User: An N-terminal methionine marks this site on an archaeal PIN domain-containing protein. What does an antibody Fv need there?

Target: MKLIVDANILFAGLIKEGSTAELLISDKLQLFAPEFLFAEFTKYKDVILRKTHRNEEEFNNFLETLKEQISVVPKKEITPFMDEADKISPDPKDTIYLALAIALKSNIWSNDGKLKQGQDKITIYSTVELIKKTNIIKTNL

Starting Fv: VH: QITLKESGPTLVKPTQTLTLTCTFSGFSLPTTLVQDSWIRQPPGKALEWLALIQGDDKKANNPSLKSRLTVTKDTSKNQVVLTMTNMDPVDTATYYCARWNFVEREEYWGQGTLVTVSS VL: DIQMTQSPSSLSTSVGDRVTITCRASQGVLEQLAWYQQKPGKAPKLLIYEADKLQSGVASRFSGSGSGTDFTFTISSLQPEDVATYFCQQYVVKPYTFGQGTKLEIK

In silico complex, binder last:
């Protein structure tokens, strides 16, 4: 399935290393993001390194792995859908992700409850929903 | 509207490498928001998804075929190429290429090419 | 891999009749299910995507419903040009897999 990811999903994958990281690096999904995603993600690098006890090399290796898994969509391909997305967006930070979802006819992978509750045009899947409803990753507990 | 056409050998011997080319023609505006797929159908059997390549060159193969598959793109010729190694009689099928355009929300298929694998 | 099982394998009915075909997935596929029509000697044609959304240029007599594991494809009033084999496909996880097909004929 096609899924648009936000920066917080990337943070969760790096900080916790659990099921989120496993889904992000899986070849079973098609992951998309706006071209500025990795710049946004990198803004929080210092916070992430302190919380995870990771060095810069580990962070950069994870980032390079994510760049291989996530298709970055140029702003010019998203811009034509921004006005439509703005009409439904519950928060200005969400508009570009909704515009990309409209462009791709795709769902969004996000744990943002306000995004999920604040509009009904684009389906928002939480990490828990993806794990439980699709059995994409098999956790042997 | 675009047109897709599969081309390549129609008869291949066991153990040989198959190379199929999908050629895109017709009028369209350029976009990177496309996905090209290869699908095969053995005679009288279900369709089997083989591989895809996206406009940004990200790729995926059917894991049941392991490393036998390679999909590449030649943008100068408007072509997508499938290479399949170590052909076997069970690989006899009609091979299709297809394009999904994410923006237009249109799916285009080639007419297919029958590839027979026999001595 | 997710197995897709269609029922019935074949169906013979009259012009104007309502046709119903079912598809069951071996595990949950959300709404990431497509229905295709394939006529003899032709490539498949996409009719329905996301379980219930009609592809552009497809006649309104075609419809789909369902989510999770159980899906239904319906032709509200069968036309002579609808004689074909119909396939479901899941595209939630790779490899994307197809049902075995349902051959539709007119009496």
């Amino acid at each position: 399935m096609k899924l648009i990811v936000d920066a917080n999903i990337l943070f969760a994958g790096l900080i916790k290393e659990g099921s989120t990281a496993e889904l992000l690096i899986s070849d079973k999904l098609q992951l998309f993001a706006p071209e500025f995603l990795f710049a946004e993600f990198t803004k929080y690098k210092d916070v992430i390194l302190r919380k995870t006890h990771r060095n810069e090399e580990e962070f950069n290796n994870f980032l390079e792995t994510l760049k291989e898994q996530i298709s970055v969509v140029p702003k010019k391909e998203i811009t034509p859908f921004m006005d439509e997305a703005d009409k439904i967006s519950p928060d200005p930070k969400d508009t570009i992700y909704l515009a990309l979802a409209i462009a791709l006819k795709s769902n969004i992978w996000s744990n943002d409850g306000k995004l999920k509750q604040g509009q009904d045009k684009i389906t928002i899947y939480s990490t828990v929903e993806l794990i439980k409803k699709t059995n994409i990753i098999k956790t042997n507990l | 509207q675009i047109t897709l056409k599969e081309s390549g050998p129609t008869l291949v011997k066991p153990t040989q490498t198959l190379t199929l080319t999908c050629t895109f023609s017709g009028f369209s505006l350029p976009t990177t928001l496309v996905q090209d797929s290869w699908i095969r159908q053995p005679p009288g059997k279900a369709l089997e998804w083989l591989a895809l390549i996206q406009g940004d060159d990200k790729k995926a193969n059917n894991p049941s075929l392991k490393s036998r598959l390679t999909v590449t793109k030649d943008t100068s010729k408007n072509q997508v190429v499938l290479t399949m190694t170590n052909m076997d009689p069970v690989d006899t099928a009609t091979y299709y290429c297809a394009r999904w355009n994410f923006v237009e929300r249109e799916e285009y298929w080639g007419q297919g090419t029958l590839v027979t694998v026999s001595s | 891999d997710i197995q897709m099982t269609q029922s019935p394998s074949s169906l013979s009915t009259s012009v104007g009749d309502r046709v119903t075909i079912t598809c069951r997935a071996s595990q949950g596929v959300l709404e990431q299910l497509a229905w295709y029509q394939q006529k003899p000697g032709k490539a498949p044609k996409l009719l329905i995507y996301e379980a219930d959304k009609l592809q552009s240029g497809v006649a309104s007599r075609f419809s789909g419903s369902g989510s999770g594991t159980d899906f239904t494809f319906t032709i509200s009033s069968l036309q002579p040009e609808d004689v074909a084999t119909y396939f479901c496909q899941q595209y939630v996880v790779k490899p994307y897999t197809f049902g075995q097909g349902t051959k539709l004929e007119i009496k």

Advisor: Every structure and outcome here comes from computed models of the complex, not from measurement. Numbering is sequential along each chain. The baseline is the best design so far.

User: The first step puts arginine in place of VH Lys58, asparagine in place of VH Phe102, isoleucine in place of VH Val103 and valine in place of VL Leu30. What happens?

Advisor: The set is predicted to be very harmful, with no reliable pose. VH Phe102 lay against target Lys2, Phe32 and Leu104, a largely greasy surface that may suit asparagine poorly, but no mutation is isolated.

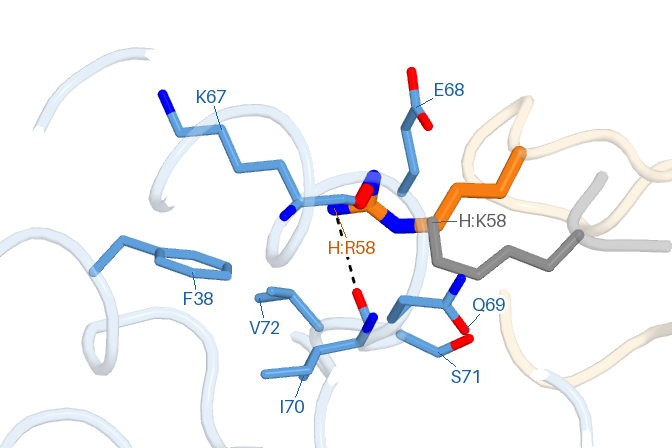
Arginine (orange) in place of VH Lys58 (gray), with target Lys67 to Val72 (blue). Throughout, dashed lines are the polar contacts of just the one model drawn; some don't hold up in repeat predictions, and the text doesn't count them.

User: And serine in place of VH Asp56, with VL taking arginine in place of Tyr49, leucine in place of Val93 and glutamine in place of Lys94?

Advisor: This is predicted to be very harmful too, and the new contacts are uncertain. Framework VL Tyr49 hydrogen-bonded to target Lys105, which arginine might repel.

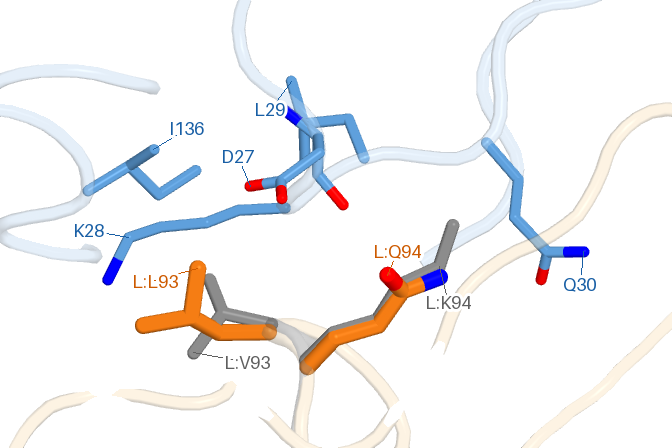
VL Leu93 and Gln94 overlaid on the earlier pose, with target Lys28 and Ile136.

User: What about glutamine in place of VH Arg105?

Advisor: It is predicted to be very helpful and becomes the baseline. This CDR-H3 arginine bonded to the backbone of target Ile102 but sat beside positively charged target Lys105. Neutral glutamine keeps only the packing against that lysine. The pose also shifts, and VL Glu31 gains a salt bridge to target Lys133, so charge relief is just one possible cause.

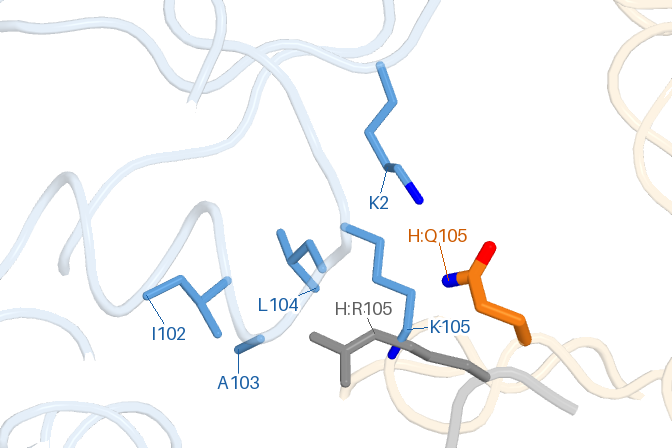
Glutamine in place of VH Arg105, with target Ile102 and Lys105.

User: Alanine in place of VH Thr31, tryptophan in place of VH Leu33, histidine in place of VL Gly28 and proline in place of VL Leu30?

Advisor: Together they are predicted to be very harmful, leaving the placement unresolved. In CDR-H1, alanine cannot keep threonine's hydrogen bond to target Glu77, and tryptophan may crowd target Phe32, Val73 and Leu104.

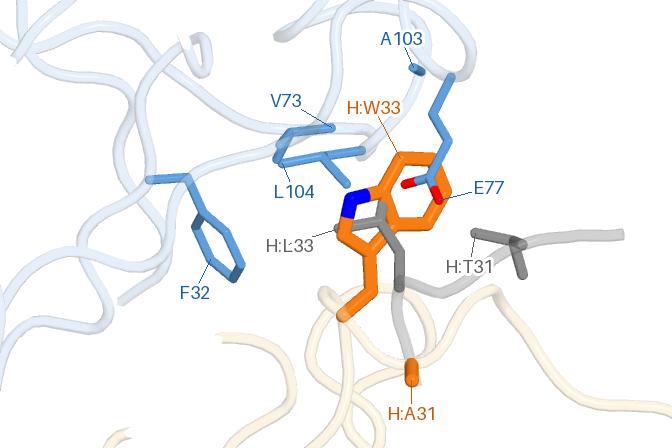
VH Trp33 and Ala31, with target Phe32, Val73 and Glu77.

User: How does aspartate in place of VL Gln32 fare?

Advisor: This mutation is predicted to be helpful and is kept. In CDR-L1, packing against target Met1 gives way to a hydrogen bond with its backbone, while VL Leu30 gains contact with that methionine. A carboxylate plausibly suits the positive amino terminus.

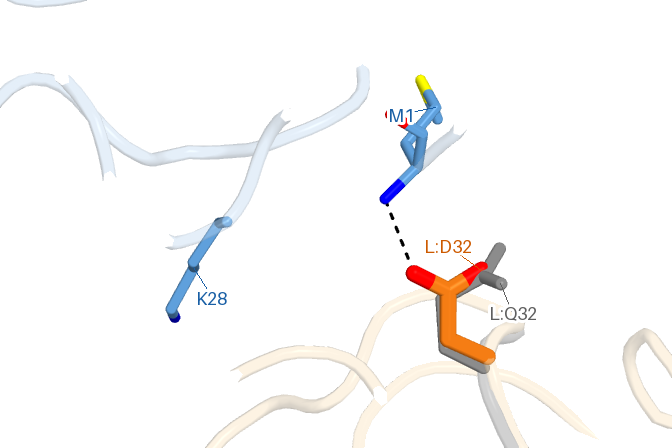
Aspartate in place of VL Gln32, with target Met1 and Lys28.

User: Tyrosine in place of VH Phe102?

Advisor: It is predicted to be harmless, without gain, so the baseline stays. The ring still meets target Lys2 and Phe32. Tyrosine adds a hydrogen bond to target Gln30 while VH Gln35 loses one, perhaps an even trade.

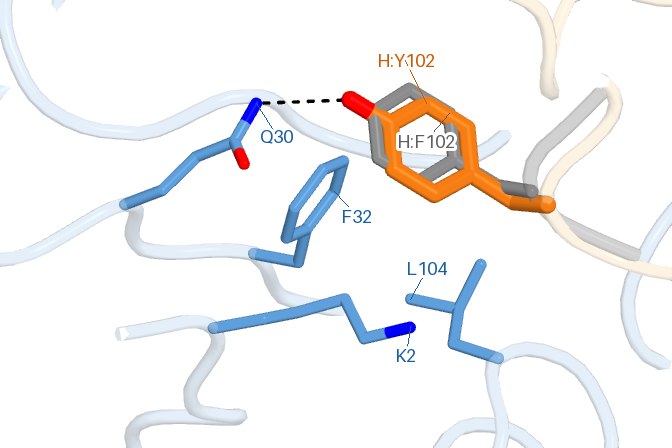
Tyrosine in place of VH Phe102, with target Gln30 and Phe32.

User: Lysine in place of VH Leu29, leucine in place of VH Phe102, phenylalanine in place of VL Leu30 and threonine in place of VL Val92?

Advisor: The combination is predicted to be helpful, and all four enter the baseline. VL Phe30 adds target Lys28 to leucine's contacts with target Met1 and Thr134. VH Leu102 retains only target Phe32, VL Thr92 still meets target Lys28, and VH position 29 makes no lasting contact either way. Target Gln30 gains hydrogen bonds from VL Tyr91 and Tyr96 but loses VH Gln35. The broader ring may help, though credit cannot be assigned.

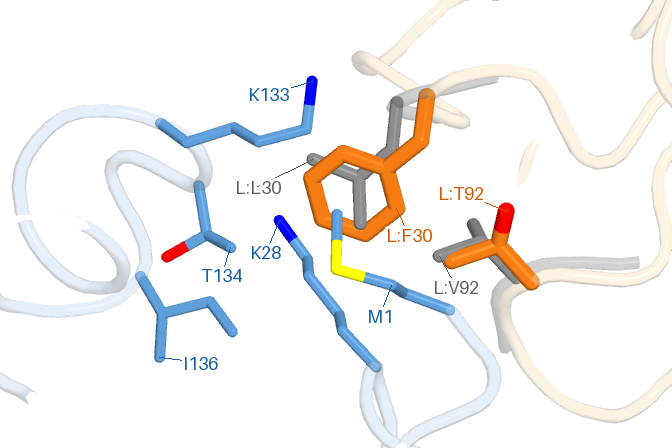
VL Phe30 and Thr92, with target Met1, Lys28 and Thr134.

User: Tyrosine in place of both VH Leu33 and VL Phe30, phenylalanine in place of VL Tyr91 and lysine in place of VL Tyr96?

Advisor: This step is predicted to be very harmful and yields no trustworthy complex. Possible causes include crowding near target Val73 and losing VL Tyr96's bond to target Gln30.

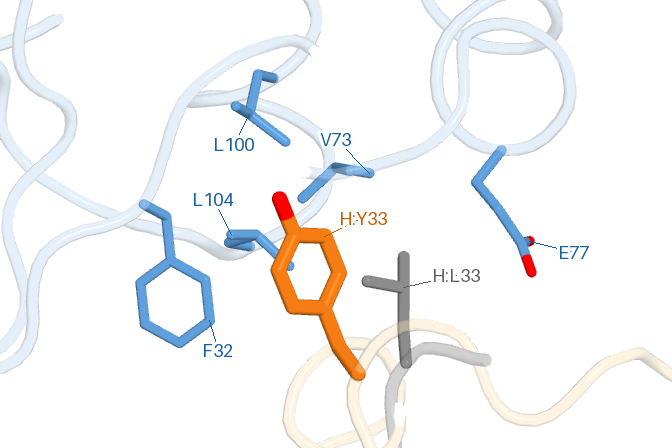
VH Tyr33 overlaid on the earlier pose, with target Val73 and Leu104.

User: Arginine in place of VL Tyr91?

Advisor: Even alone, it is predicted to be very harmful. This CDR-L3 position swaps a backbone hydrogen bond with target Gln30 for one with target Met1. VH Thr32 also loses both bonds to target Glu77, suggesting a disturbance across the interface.

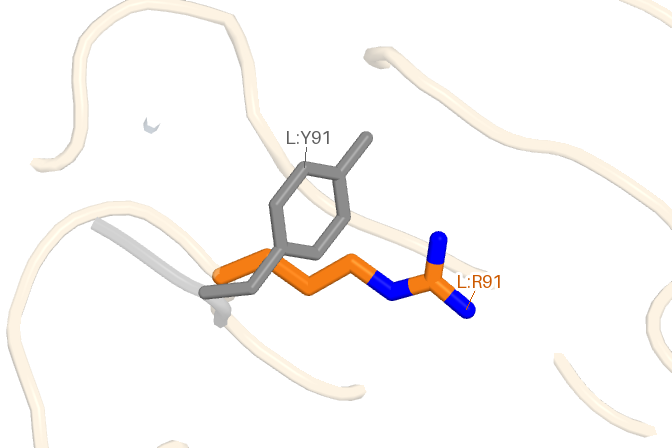
Arginine in place of VL Tyr91, the old binder overlaid on the new pose, with no target residue near enough to draw.

User: Phenylalanine in place of both VH Leu33 and Leu102, tyrosine in place of VL Phe30 and isoleucine in place of VL Val93?

Advisor: These are predicted to be very harmful, with no dependable geometry. VH Leu33 nestled against target Val73, Glu77 and Leu104, where a ring may not fit, though the other mutations could contribute.

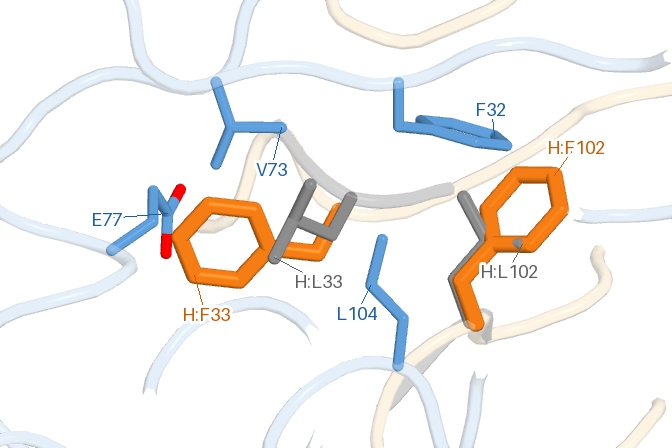
VH Phe33 and Phe102 overlaid on the earlier pose, with target Phe32 and Val73.

User: What does tryptophan in place of VH Val103 do?

Advisor: It is predicted to be very harmful. Tryptophan keeps valine's contact with target Phe81 and adds target Ala103, but the backbone bond to target Lys105 disappears. Its bulk may displace CDR-H3.

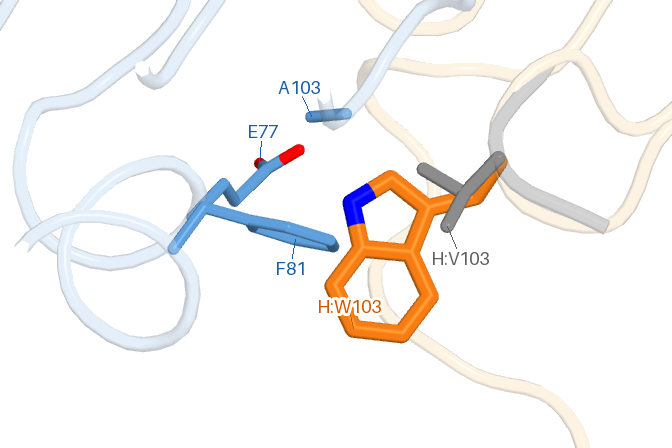
Tryptophan in place of VH Val103, with target Phe81 and Ala103.

User: Glutamate in place of VL Gln27?

Advisor: The swap is predicted to be harmless but no better, and is not kept. A glancing contact with target Lys28 becomes a salt bridge, whose value may be offset by the cost of shedding water.

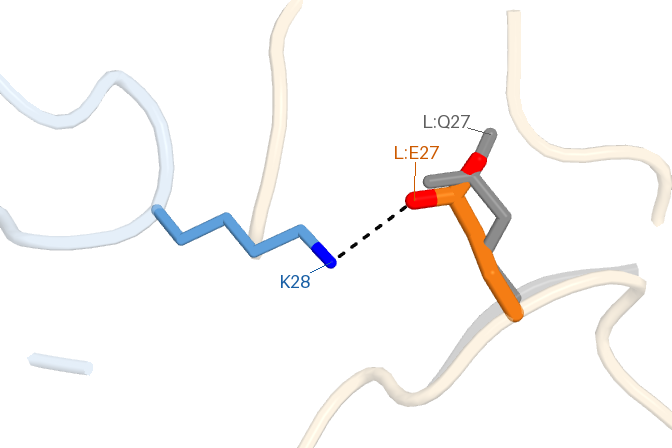
Glutamate in place of VL Gln27, with target Lys28.

User: And valine in place of VL Thr92?

Advisor: This reversal is predicted to be harmless, and the baseline stands. Both similarly shaped residues rest against target Lys28. The bonds from VL Tyr91 and Tyr96 to target Gln30 vanish, so they seem dispensable.

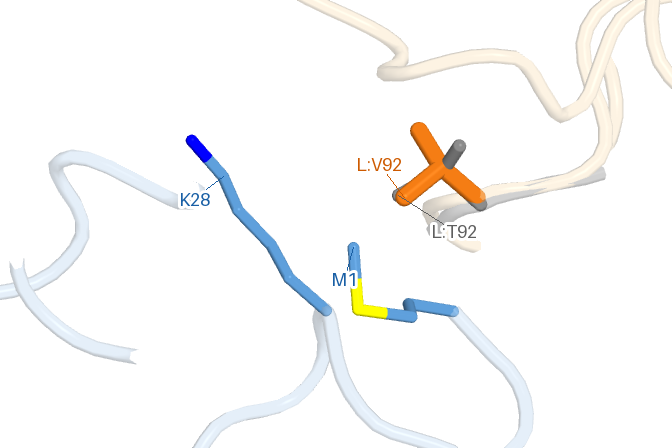
Valine in place of VL Thr92, with target Met1 and Lys28.

User: Glutamate in place of VH Thr32, leucine in place of VH Gln54, asparagine in place of VH Leu102 and aspartate in place of VL Glu31?

Advisor: The group is predicted to be very harmful, and its pose is unclear. Glutamate might repel target Glu77, threonine's former partner, and leucine cannot replace the CDR-H2 glutamine's hydrogen bond to target Ser71.

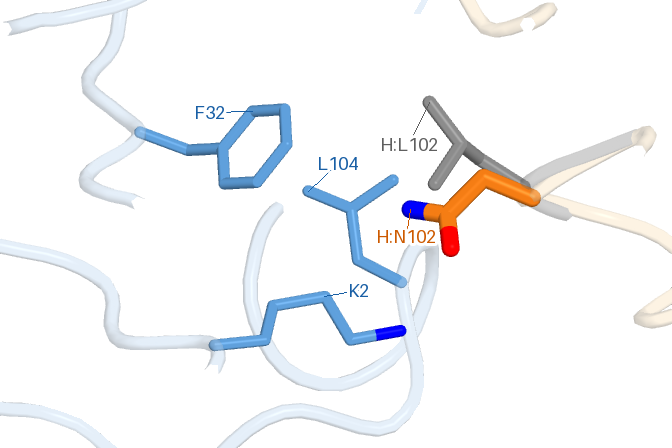
VH Asn102 overlaid on the earlier pose, with target Phe32 and Leu104.

User: Leucine in place of VL Asp32?

Advisor: That is predicted to be harmful. Leucine touches target Met1 and Gln30 but gives up the hydrogen bond to the methionine's backbone, which packing apparently cannot make up for.

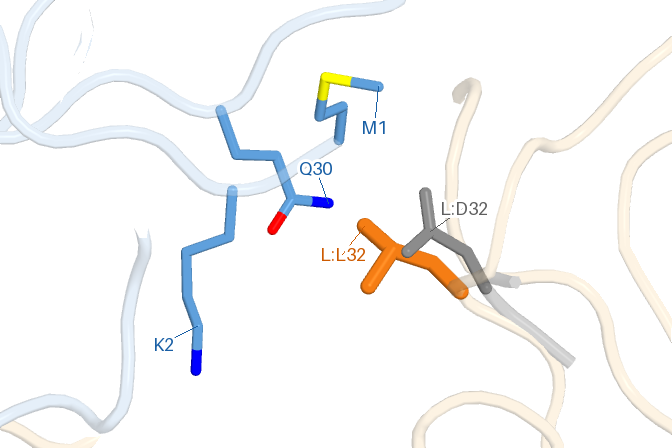
Leucine in place of VL Asp32, with target Met1 and Gln30.

User: Arginine in place of VH Gln105?

Advisor: Here it is predicted to be harmless, though glutamine stays. Arginine still packs beside like-charged target Lys105 and now bonds to the backbone of target Ala103. Repulsion alone therefore cannot explain glutamine's earlier advantage, which may depend on the pose and the other mutations.

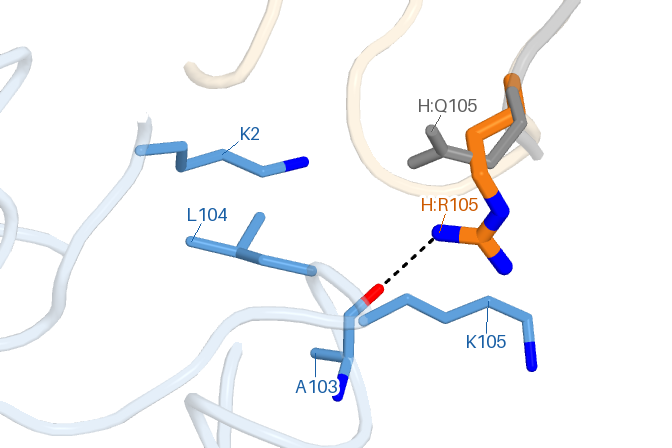
Arginine in place of VH Gln105, with target Ala103 and Lys105.

User: Alanine in place of VH Thr31, tyrosine in place of VH Leu33, isoleucine in place of VH Leu102 and glycine in place of VL Tyr96?

Advisor: They are predicted to be very harmful, with no convincing arrangement. Hydroxyls that bonded to target Glu77 and Gln30 are removed, and CDR-H1 gains bulk, but these effects cannot be separated.

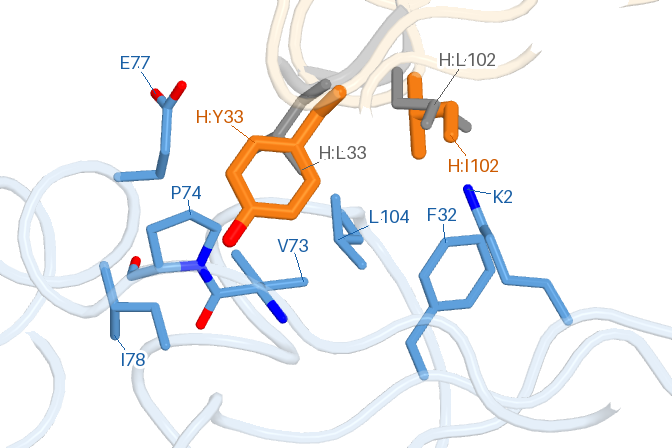
VH Tyr33 and Ile102 overlaid on the earlier pose, with target Phe32, Val73 and Glu77.

User: Which design ranks best overall?

Advisor: The baseline carrying VH Lys29, Leu102 and Gln105 with VL Phe30, Asp32 and Thr92. It is predicted to be far better than the start, with a confidently modelled interface.

Its sequence: VH: QITLKESGPTLVKPTQTLTLTCTFSGFSKPTTLVQDSWIRQPPGKALEWLALIQGDDKKANNPSLKSRLTVTKDTSKNQVVLTMTNMDPVDTATYYCARWNLVEQEEYWGQGTLVTVSS VL: DIQMTQSPSSLSTSVGDRVTITCRASQGVFEDLAWYQQKPGKAPKLLIYEADKLQSGVASRFSGSGSGTDFTFTISSLQPEDVATYFCQQYTVKPYTFGQGTKLEIK

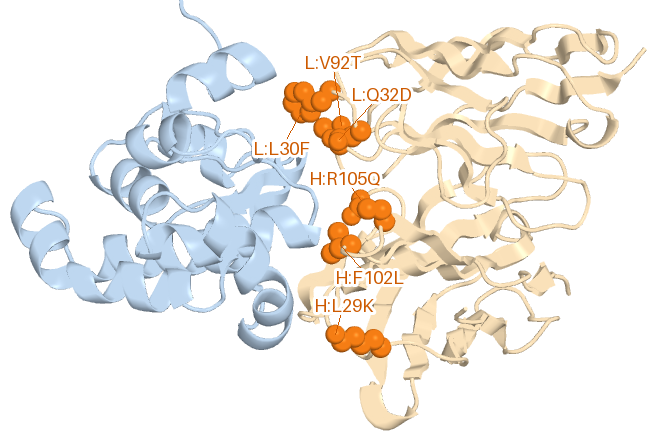
The final complex, target pale blue and binder pale orange, with side chains changed from the start as orange spheres.

User: What does this target want from a binder?

Advisor: The predictions favor aspartate at VL 32 to bond with the backbone of target Met1, and glutamine at VH 105 beside target Lys105, although that preference depends on context. They favor compact valine at VH 103 against target Phe81, and accept leucine, phenylalanine or tyrosine at VH 102 against target Phe32.

Less directly, they support phenylalanine at VL 30 by the terminal methionine, leucine at VH 33 on target Val73 and Leu104, threonines at VH 31 and 32 for target Glu77, and hydrogen bonds from VH Gln54 and Lys58 along target Lys67 to Ser71.

They disfavor tryptophan at VH 103, arginine at VL 91 and leucine at VL 32. Aromatic rings at VH 33 also look risky, though they appear only alongside other mutations.